Q: What is the target, and where does the binder sit on it?

A: The target is Hcp, the tube protein of the type VI secretion system, from Alphaproteobacteria. The site consists mostly of strands, where serines and threonines lie among hydrophobic side chains. Every structure and binding effect described here is a computed prediction rather than a measurement.

Q: The target sequence is: MAVDMFLEIKECPGESTKKGHEGQIDITSFSFGAVQSGSFARGGAGGGAGKAEFQDISVVKEVDKSSPKLFQACAAGTHFGKATIYVRKAGDKPLEYYKVELSDLIVSSVQNSGSAGGDAVMESITFNTAKINFTYVEQDAKGGAGKTVTAGYDVRAGEKV

The starting minibinder, 83 residues long, is: SELRRIAREFERAIERGDFREAQRLARAFERAALREVRGEERRRLRLVFHFYFSLIARASPSQQRQALQQLLGHMRQFIFFQQ

Computed backbone of the complex, before any changes:
Amino acid sequence: MAVDMFLEIKECPGESTKKGHEGQIDITSFSFGAVQSGSFARGGAGGGAGKAEFQDISVVKEVDKSSPKLFQACAAGTHFGKATIYVRKAGDKPLEYYKVELSDLIVSSVQNSGSAGGDAVMESITFNTAKINFTYVEQDAKGGAGKTVTAGYDVRAGEKV
Amino acid sequence: SELRRIAREFERAIERGDFREAQRLARAFERAALREVRGEERRRLRLVFHFYFSLIARASPSQQRQALQQLLGHMRQFIFFQQ
């Protein structure tokens, strides 16, 4: 299944030409993770839940006009109010079925890697965020937007949103 | 599934600091995942993995751990979107 993925940070415009996302950042992949760091005794008994540890949101993208601003933001510790990741099915009438909203964030790392021989110059950007909200849209029987499921977590407060 | 099994083994290798084994498992994951995708998804998968392999090749052990943990996240998201 082909999808398009976009990152929107108003302060860091990208180069997307895709309808509905013009000027946003085209991204290749993203990830988010939380790890429950509880200890498990070998043998299953006596294990306990630890505290959840949240990994920074990781984005892999080709270098574009957003890259210098993202690097500068990382170096300066610039605080952004909002960043949004959109995932949609490609096609003539694409469905945006997954959205990740980050509130109160910094760029925690920028790493570039490229090679001679025609490969795109790629970079990884990570974000540390105070709040994260996920939206998933089910596909209905006709391939359109169905029911929506939303969940969020305030990482700074350590509670559900 | 095969991808979920490899990702779990990859995570365990990172946890015990066996970054050589983690890299072997990452290559195994890529090979298995490439059988599940075509076209643009295949190209994106190759770009992500080759980026991380290039990064790890020049990294200190602490930088390797960080890169491998990021890659694990991307593996899990790939599995999630394959459903």

How do they meet?

A: Through the binder's third and fourth helices. Helix 3 carries interface positions from Glu41 to Leu55, and helix 4 those from Gln70 to Phe81. Every swap is in the binder, and each variant is built on and compared with the best design so far, the incumbent.

Q: What does p.Gln77Met do?

A: Gln77, in helix 4, rests against target Phe30 and Ser31. The variant ranks better and becomes the incumbent. Methionine keeps both neighbours, and its nonpolar chain probably suits the aromatic ring better than an amide does. Elsewhere, binder Val48 gains target Thr28, while binder Glu41 loses target Met1.

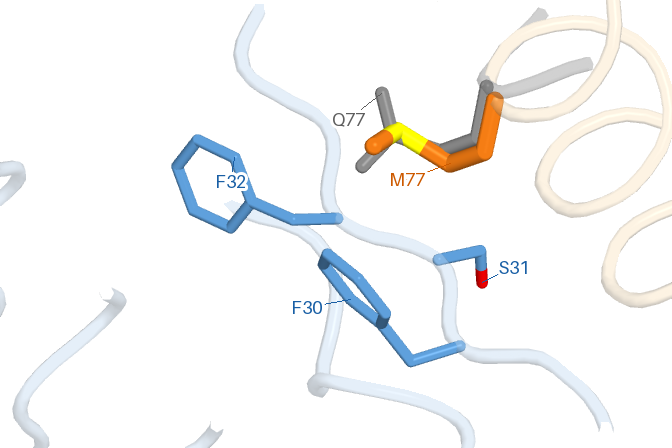
The p.Gln77Met swap, with the old side chain gray, the new one orange, and target Phe30, Ser31 and Phe32 blue. In every panel, a dashed line is a polar contact in that particular model; only those that persist from model to model count as bonds in the text.

Q: How about p.Phe51His with p.Phe81Leu?

A: Phe51, in helix 3, lies on target Ser113, Met122, Glu123 and Ser124. Phe81 meets target Met5, Phe30, Val87, Tyr97 and Tyr98. Predicted binding is stronger, and both swaps carry forward. His51 keeps the old neighbours, adds target Asn112, and hydrogen-bonds to both serines and the backbone of target Ser124. Leu81 retains only target Tyr97. A polar ring among serines plausibly explains the gain, though this variant cannot separate the swaps.

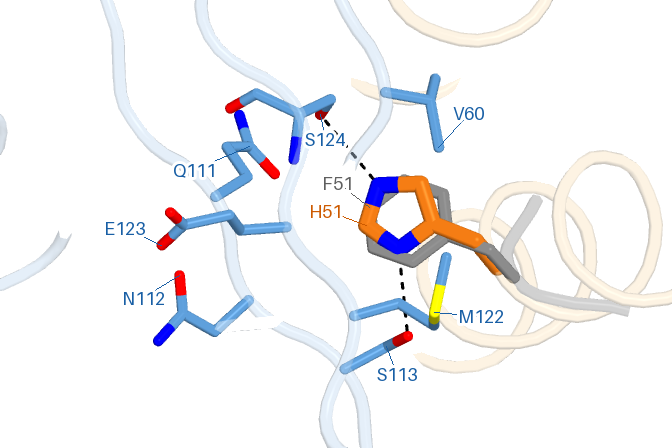
The p.Phe51His swap beside target Asn112, Ser113, Met122 and Ser124.

Q: What happens with p.Glu30Leu and p.Gln82His?

A: Neither Glu30, in helix 2, nor Gln82, in helix 4, contacts the target consistently. The ranking is about the same, so the incumbent stays. Binder Leu30 remains unengaged and His82 only grazes target Met1, which probably leaves the interface much as it is.

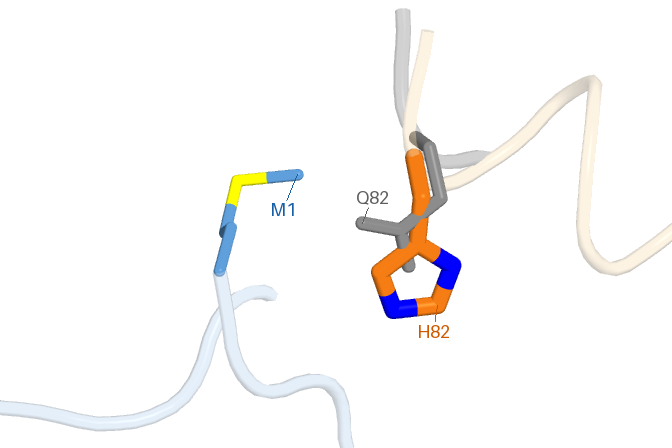
The p.Gln82His swap near target Met1.

Q: And p.Arg38Met, p.Ser54Leu and p.His74Asn together?

A: Arg38 sits in a loop with no regular target partner, and Ser54, in helix 3, brushes target Ser113. His74, in helix 4, hydrogen-bonds to target Ser29 and Ser58 while nestling against target Phe30, Ser31, Val59 and Val60. This variant is predicted to bind worse and is dropped. Leu54 reaches target Ser113 and Gly114, and Met38 stays unengaged, but Asn74 keeps only the bond to target Ser29. Losing the ring's contacts is the likeliest cost.

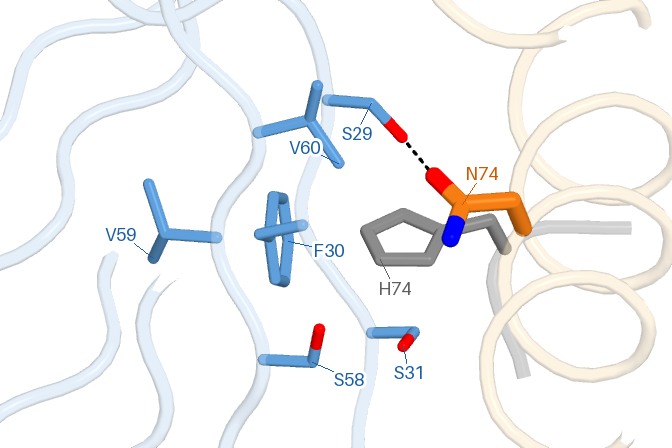
The p.His74Asn swap beside target Ser29, Phe30 and Ser58.

Q: What about p.His74Gln alone?

A: His74 spans the target strands carrying Ser29 and Ser58. Its replacement ranks far worse. Gln74 hydrogen-bonds to target Ser29 and Ser31 and touches target Phe30, but loses the target stretch from Ser58 to Val60. Hydrogen bonding alone is apparently insufficient; histidine seems to matter because it engages both strands.

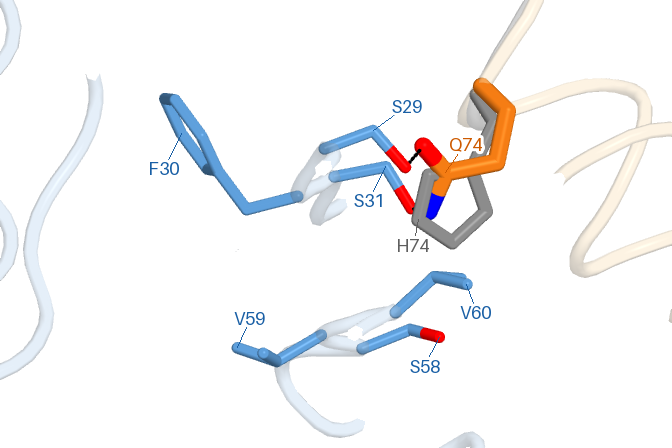
The p.His74Gln swap with target Ser29, Ser31 and Ser58.

Q: How do p.Ser54Asp and p.His74Leu fare?

A: Ser54 lightly touches target Ser113, and His74 bonds to target Ser29 and Ser58. The pair is expected to reduce affinity. Asp54 skims target Ser113 and Gly114. Leu74 fits against target Ser29, Phe30, Ser31 and Val60, but its side chain cannot hydrogen-bond, suggesting that bulk alone does not replace histidine either.

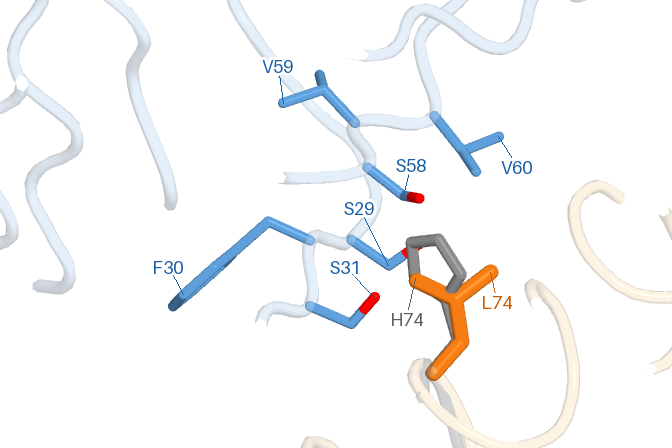
The p.His74Leu swap among target Ser29, Phe30, Ser31 and Val60.

Q: What comes of p.Glu41Asp with p.Ser54Asp?

A: Glu41, in helix 3, leans on target Ala2, while Ser54 just reaches target Ser113. Predicted binding is essentially unchanged, and neither swap is kept. Asp41 holds the same partner, Asp54 settles against target Ser113, and binder His51 loses target Asn112. Asp54 looks tolerable here, which points to Leu74 as the previous variant's problem.

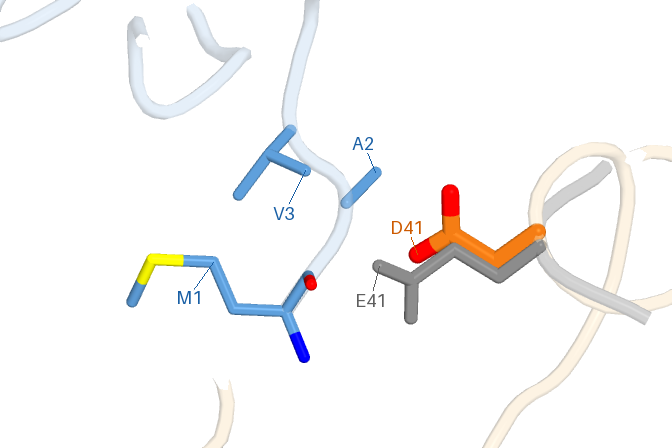
The p.Glu41Asp swap near target Met1, Ala2 and Val3.

Q: And p.Gln82His by itself?

A: Gln82 has no lasting target partner. The variant ranks about level with the incumbent, which stays. His82 again makes only glancing contact with target Met1, presumably too little to matter.

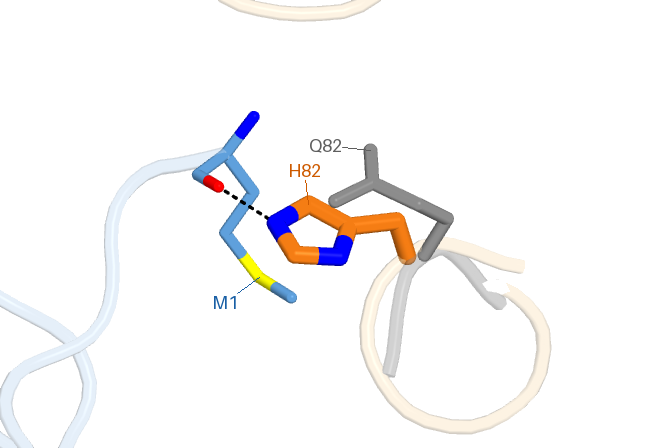
The p.Gln82His swap alongside target Met1.

Q: What about p.Arg44Lys, p.Gln66Arg and p.Gln70Glu?

A: Arg44, in helix 3, bonds to the backbone of target Val3, touches target Thr28 and forms a salt bridge with target Asp4, but also sits near positively charged target Lys18. In helix 4, Gln66 has no consistent partner, and Gln70 grazes target Ser31, Ser58, Ser124 and Thr126.

The combination is predicted to stabilize the complex and becomes the incumbent. Lys44 keeps target Val3 and Thr28, shedding both the salt bridge and the close like charge. Glu70 hydrogen-bonds to target Ser58, and Arg66 stays unengaged. Less repulsion or the new bond could be responsible, but no swap is isolated.

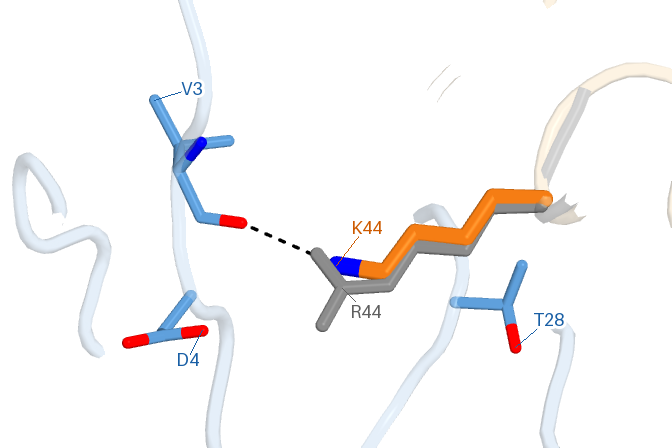
The p.Arg44Lys swap beside target Val3, Asp4 and Thr28.

Q: How does the set p.Arg43Tyr, p.Met77Gly and p.Leu81Val do?

A: Arg43, in helix 3, forms a salt bridge with target Glu62. Met77 lies against target Phe30, and Leu81 now only brushes target Met5 and Tyr97. Expected affinity hardly moves, so the incumbent remains. Tyr43 skims target Asp119 and Ala120, Gly77 scarcely reaches target Phe30, and binder Glu70 loses its bond. However, Val81 meets target Val3 and Met5 and bonds through its backbone to target Tyr97, while binder Phe80 and Gln82 gain target Tyr98 and Met1, respectively. Gains and losses may cancel.

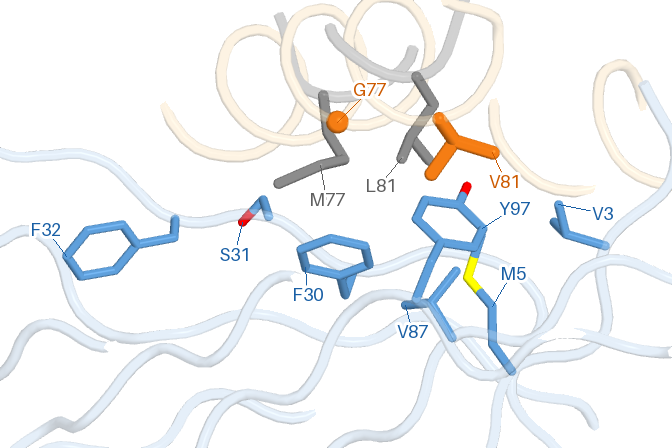
The p.Leu81Val and p.Met77Gly swaps with target Val3, Met5, Phe30 and Tyr97.

Q: What of p.Lys44Ile, p.Arg66Met and p.His74Gln?

A: Lys44 contacts target Val3 and Thr28, Arg66 has no regular partner, and His74 links target Ser29 and Ser58. Predicted binding is far weaker. Ile44 keeps only target Thr28, Met66 adds nothing, and Gln74 bonds to target Ser29 and Ser31 without the ring's packing. Binder Glu70 also loses target Ser58. Since p.His74Gln alone causes a large drop, it could account for much of this one.

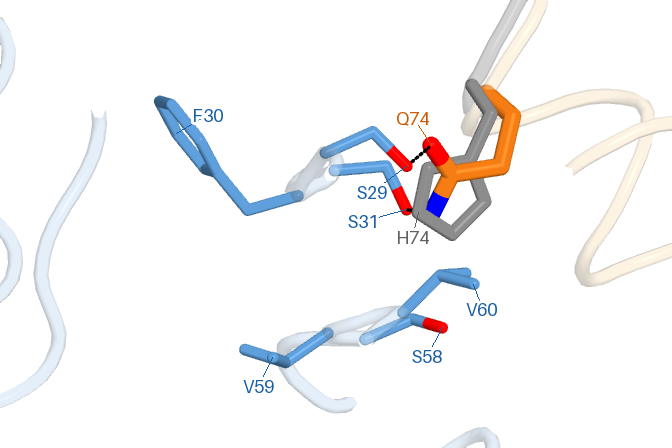
The p.His74Gln swap near target Ser29, Ser31, Ser58 and Val60.

Q: What does p.Leu81Phe do?

A: Leu81 has marginal contact with target Met5 and Tyr97. Restoring phenylalanine leaves the ranking about the same, so leucine stays. The ring covers target Met5, Phe30, Val87 and Tyr97, and binder Met77 regains target Ser31. These added contacts do not explain the flat result, which does suggest that His51 drives the earlier paired gain.

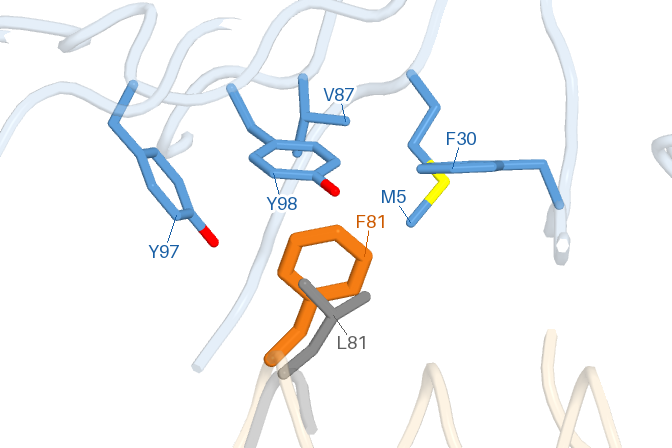
The p.Leu81Phe swap among target Met5, Phe30, Val87 and Tyr97.

Q: And p.Glu36Ala, p.Glu41Asp and p.Glu70Ile?

A: Glu36, in helix 2, lacks a consistent partner, Glu41 touches target Ala2, and Glu70 bonds to target Ser58. These swaps are predicted to destabilize the complex. Ala36 and Asp41 behave like their predecessors, but Ile70 merely grazes target Ser31, Ser58 and Thr126. Binder Lys44 and Tyr52 also lose their bonds to target Val3 and Ser58, respectively. A nonpolar side chain probably suits this hydroxyl-rich patch poorly.

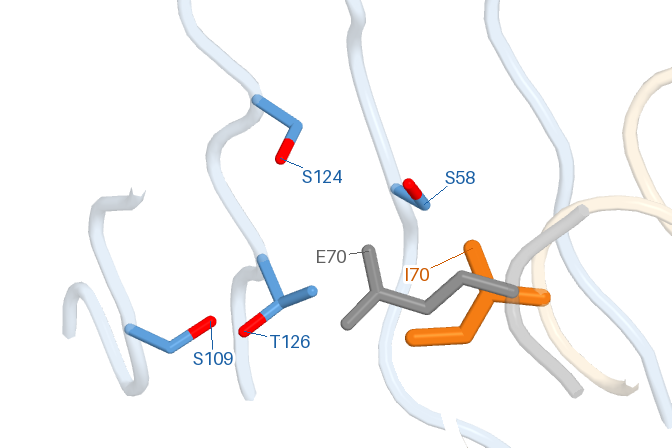
The p.Glu70Ile swap beside target Ser58, Ser124 and Thr126.

Q: How about p.His51Phe with p.Arg66Gln?

A: His51 hydrogen-bonds to target Ser113 and Ser124, whereas Arg66 is unengaged. The variant ranks worse. Phe51 covers much the same surface without those bonds, and Gln66 finds no partner. Binder Glu70 switches from target Ser58 to Ser124, and binder Val48 loses target Val60. This supports the idea that the ring's nitrogens matter at position 51.

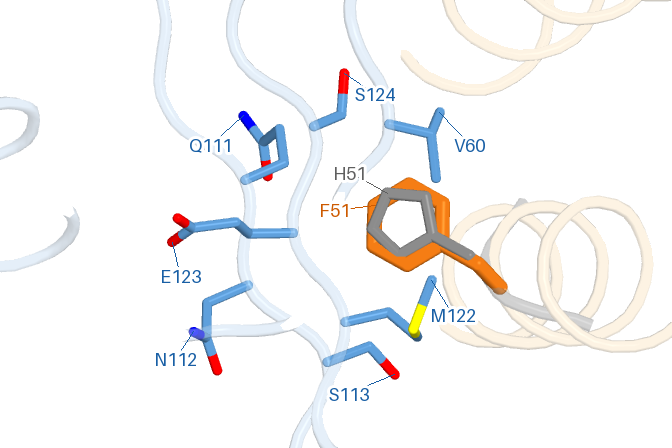
The p.His51Phe swap with target Gln111, Ser113, Met122 and Ser124.

Q: What happens with p.Glu41Ile, p.Leu47Glu and p.Glu70Gln?

A: Glu41 touches target Ala2, Leu47 in helix 3 rests on target Met122, and Glu70 bonds to target Ser58. The set is expected to reduce affinity. Ile41 and Glu47 keep those partners, but Glu47 brings negative charge close to target Glu62. Gln70 lacks the hydrogen bond, and binder His51 trades packing against target Ser113 for target Val60. Repulsion and the lost bond are both plausible causes.

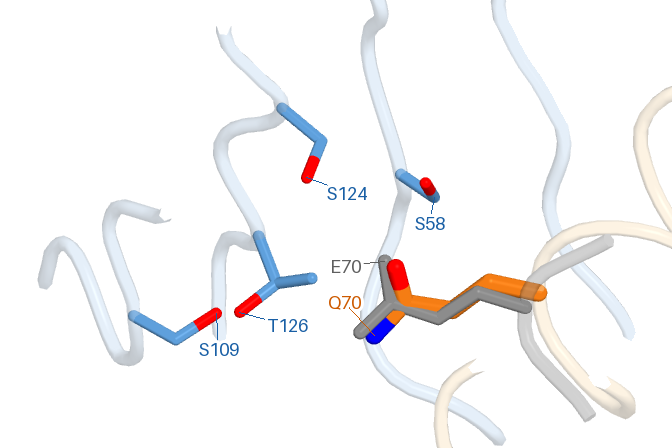
The p.Glu70Gln swap near target Ser58, Ser124 and Thr126.

Q: What about p.His51Leu and p.His74Trp?

A: His51 bonds to target Ser113 and Ser124, and His74 to target Ser29 and Ser58. This variant is predicted to bind far worse. Its placement on the target is too uncertain to describe new contacts. Lost hydrogen bonds or crowding by tryptophan are possible reasons, but remain guesses.

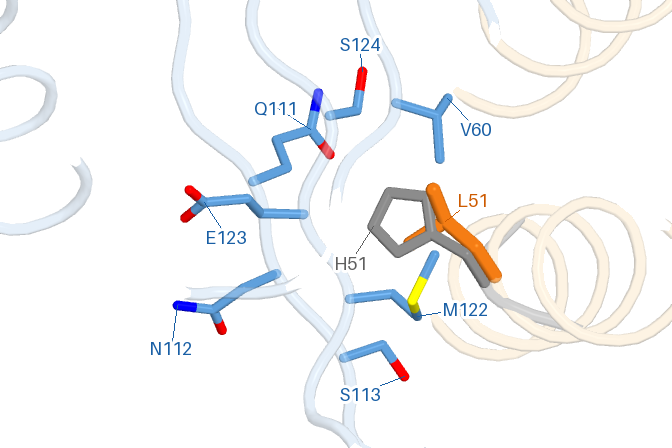
The p.His51Leu swap with target Ser113, Met122 and Ser124.

Q: How does p.Leu47Arg fare?

A: Leu47 sits against target Met122. There is no appreciable change in predicted binding, and the incumbent stays. Arg47 keeps that contact and adds a salt bridge to target Glu62, whose benefit may be offset by the cost of drawing charged groups away from water.

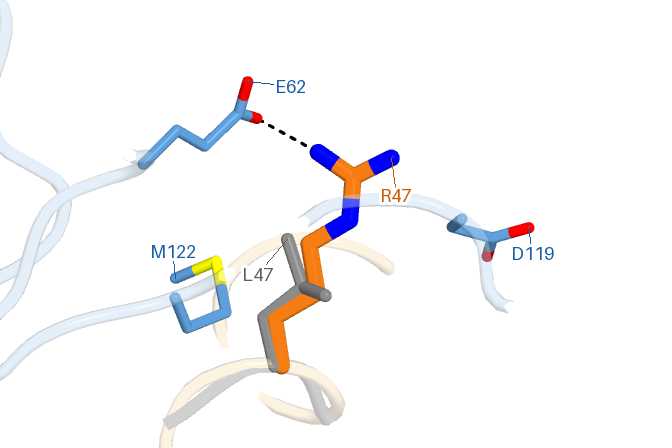
The p.Leu47Arg swap beside target Glu62, Asp119 and Met122.

Q: And p.His51Gln with p.Met77Leu?

A: His51 contacts target Asn112, Ser113 and Met122 through Ser124, while Met77 touches target Phe30. The variant ranks worse. Gln51 still bonds to both serines, but loses packing on target Asn112 and Ser113, and its backbone partner shifts from target Ser124 to Gln111. Leu77 meets target Met5, Ser29 and Phe30. A flexible amide may fit less snugly than the ring, though Leu77 could also contribute.

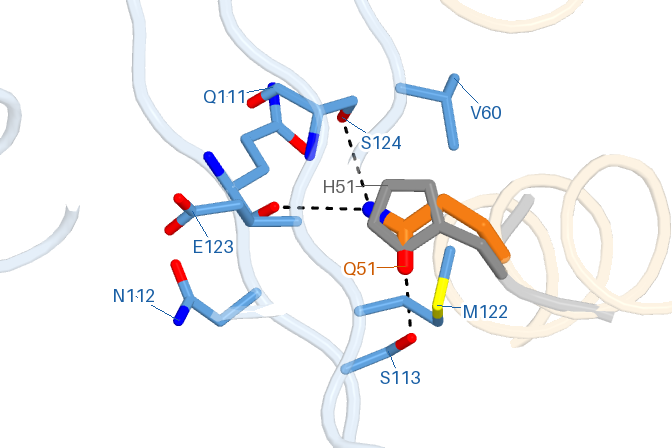
The p.His51Gln swap among target Gln111, Asn112, Ser113 and Ser124.

Q: Which design is best overall?

A: The incumbent carrying p.Arg44Lys, p.Phe51His, p.Gln66Arg, p.Gln70Glu, p.Gln77Met and p.Phe81Leu. It ranks far better than the start, and its interface is predicted with confidence.

Its sequence is: SELRRIAREFERAIERGDFREAQRLARAFERAALREVRGEERRKLRLVFHHYFSLIARASPSQQRRALQELLGHMRMFIFLQQ

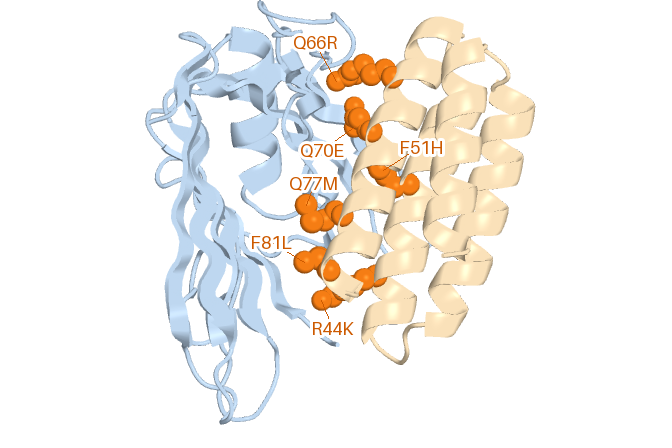
The whole final complex, with the target pale blue, the binder pale orange, and side chains that differ from the start as orange spheres.

Q: What does this target want from a binder?

A: The predictions favor histidines at binder positions 51 and 74, where compact polar rings both lie against the strands and hydrogen-bond to serines. They also favor methionine over glutamine at 77, against target Phe30. Glu70, bonding to target Ser58, and Lys44, bonding to the backbone of target Val3, are supported only in combinations.

In the modelled complex, binder Leu47, Val48, Tyr52 and Leu55 supply further packing, Tyr52 and Arg58 add hydrogen bonds, and Arg43 pairs with target Glu62. Binder positions 41, 54, 81 and 82 tolerate some change, and extra contacts there need not improve predicted binding.

Above all, the predictions argue against replacing His74. They also disfavor replacing His51 and, less certainly, losing the hydrogen bond at binder position 70 or placing an acid at binder position 47, close to target Glu62.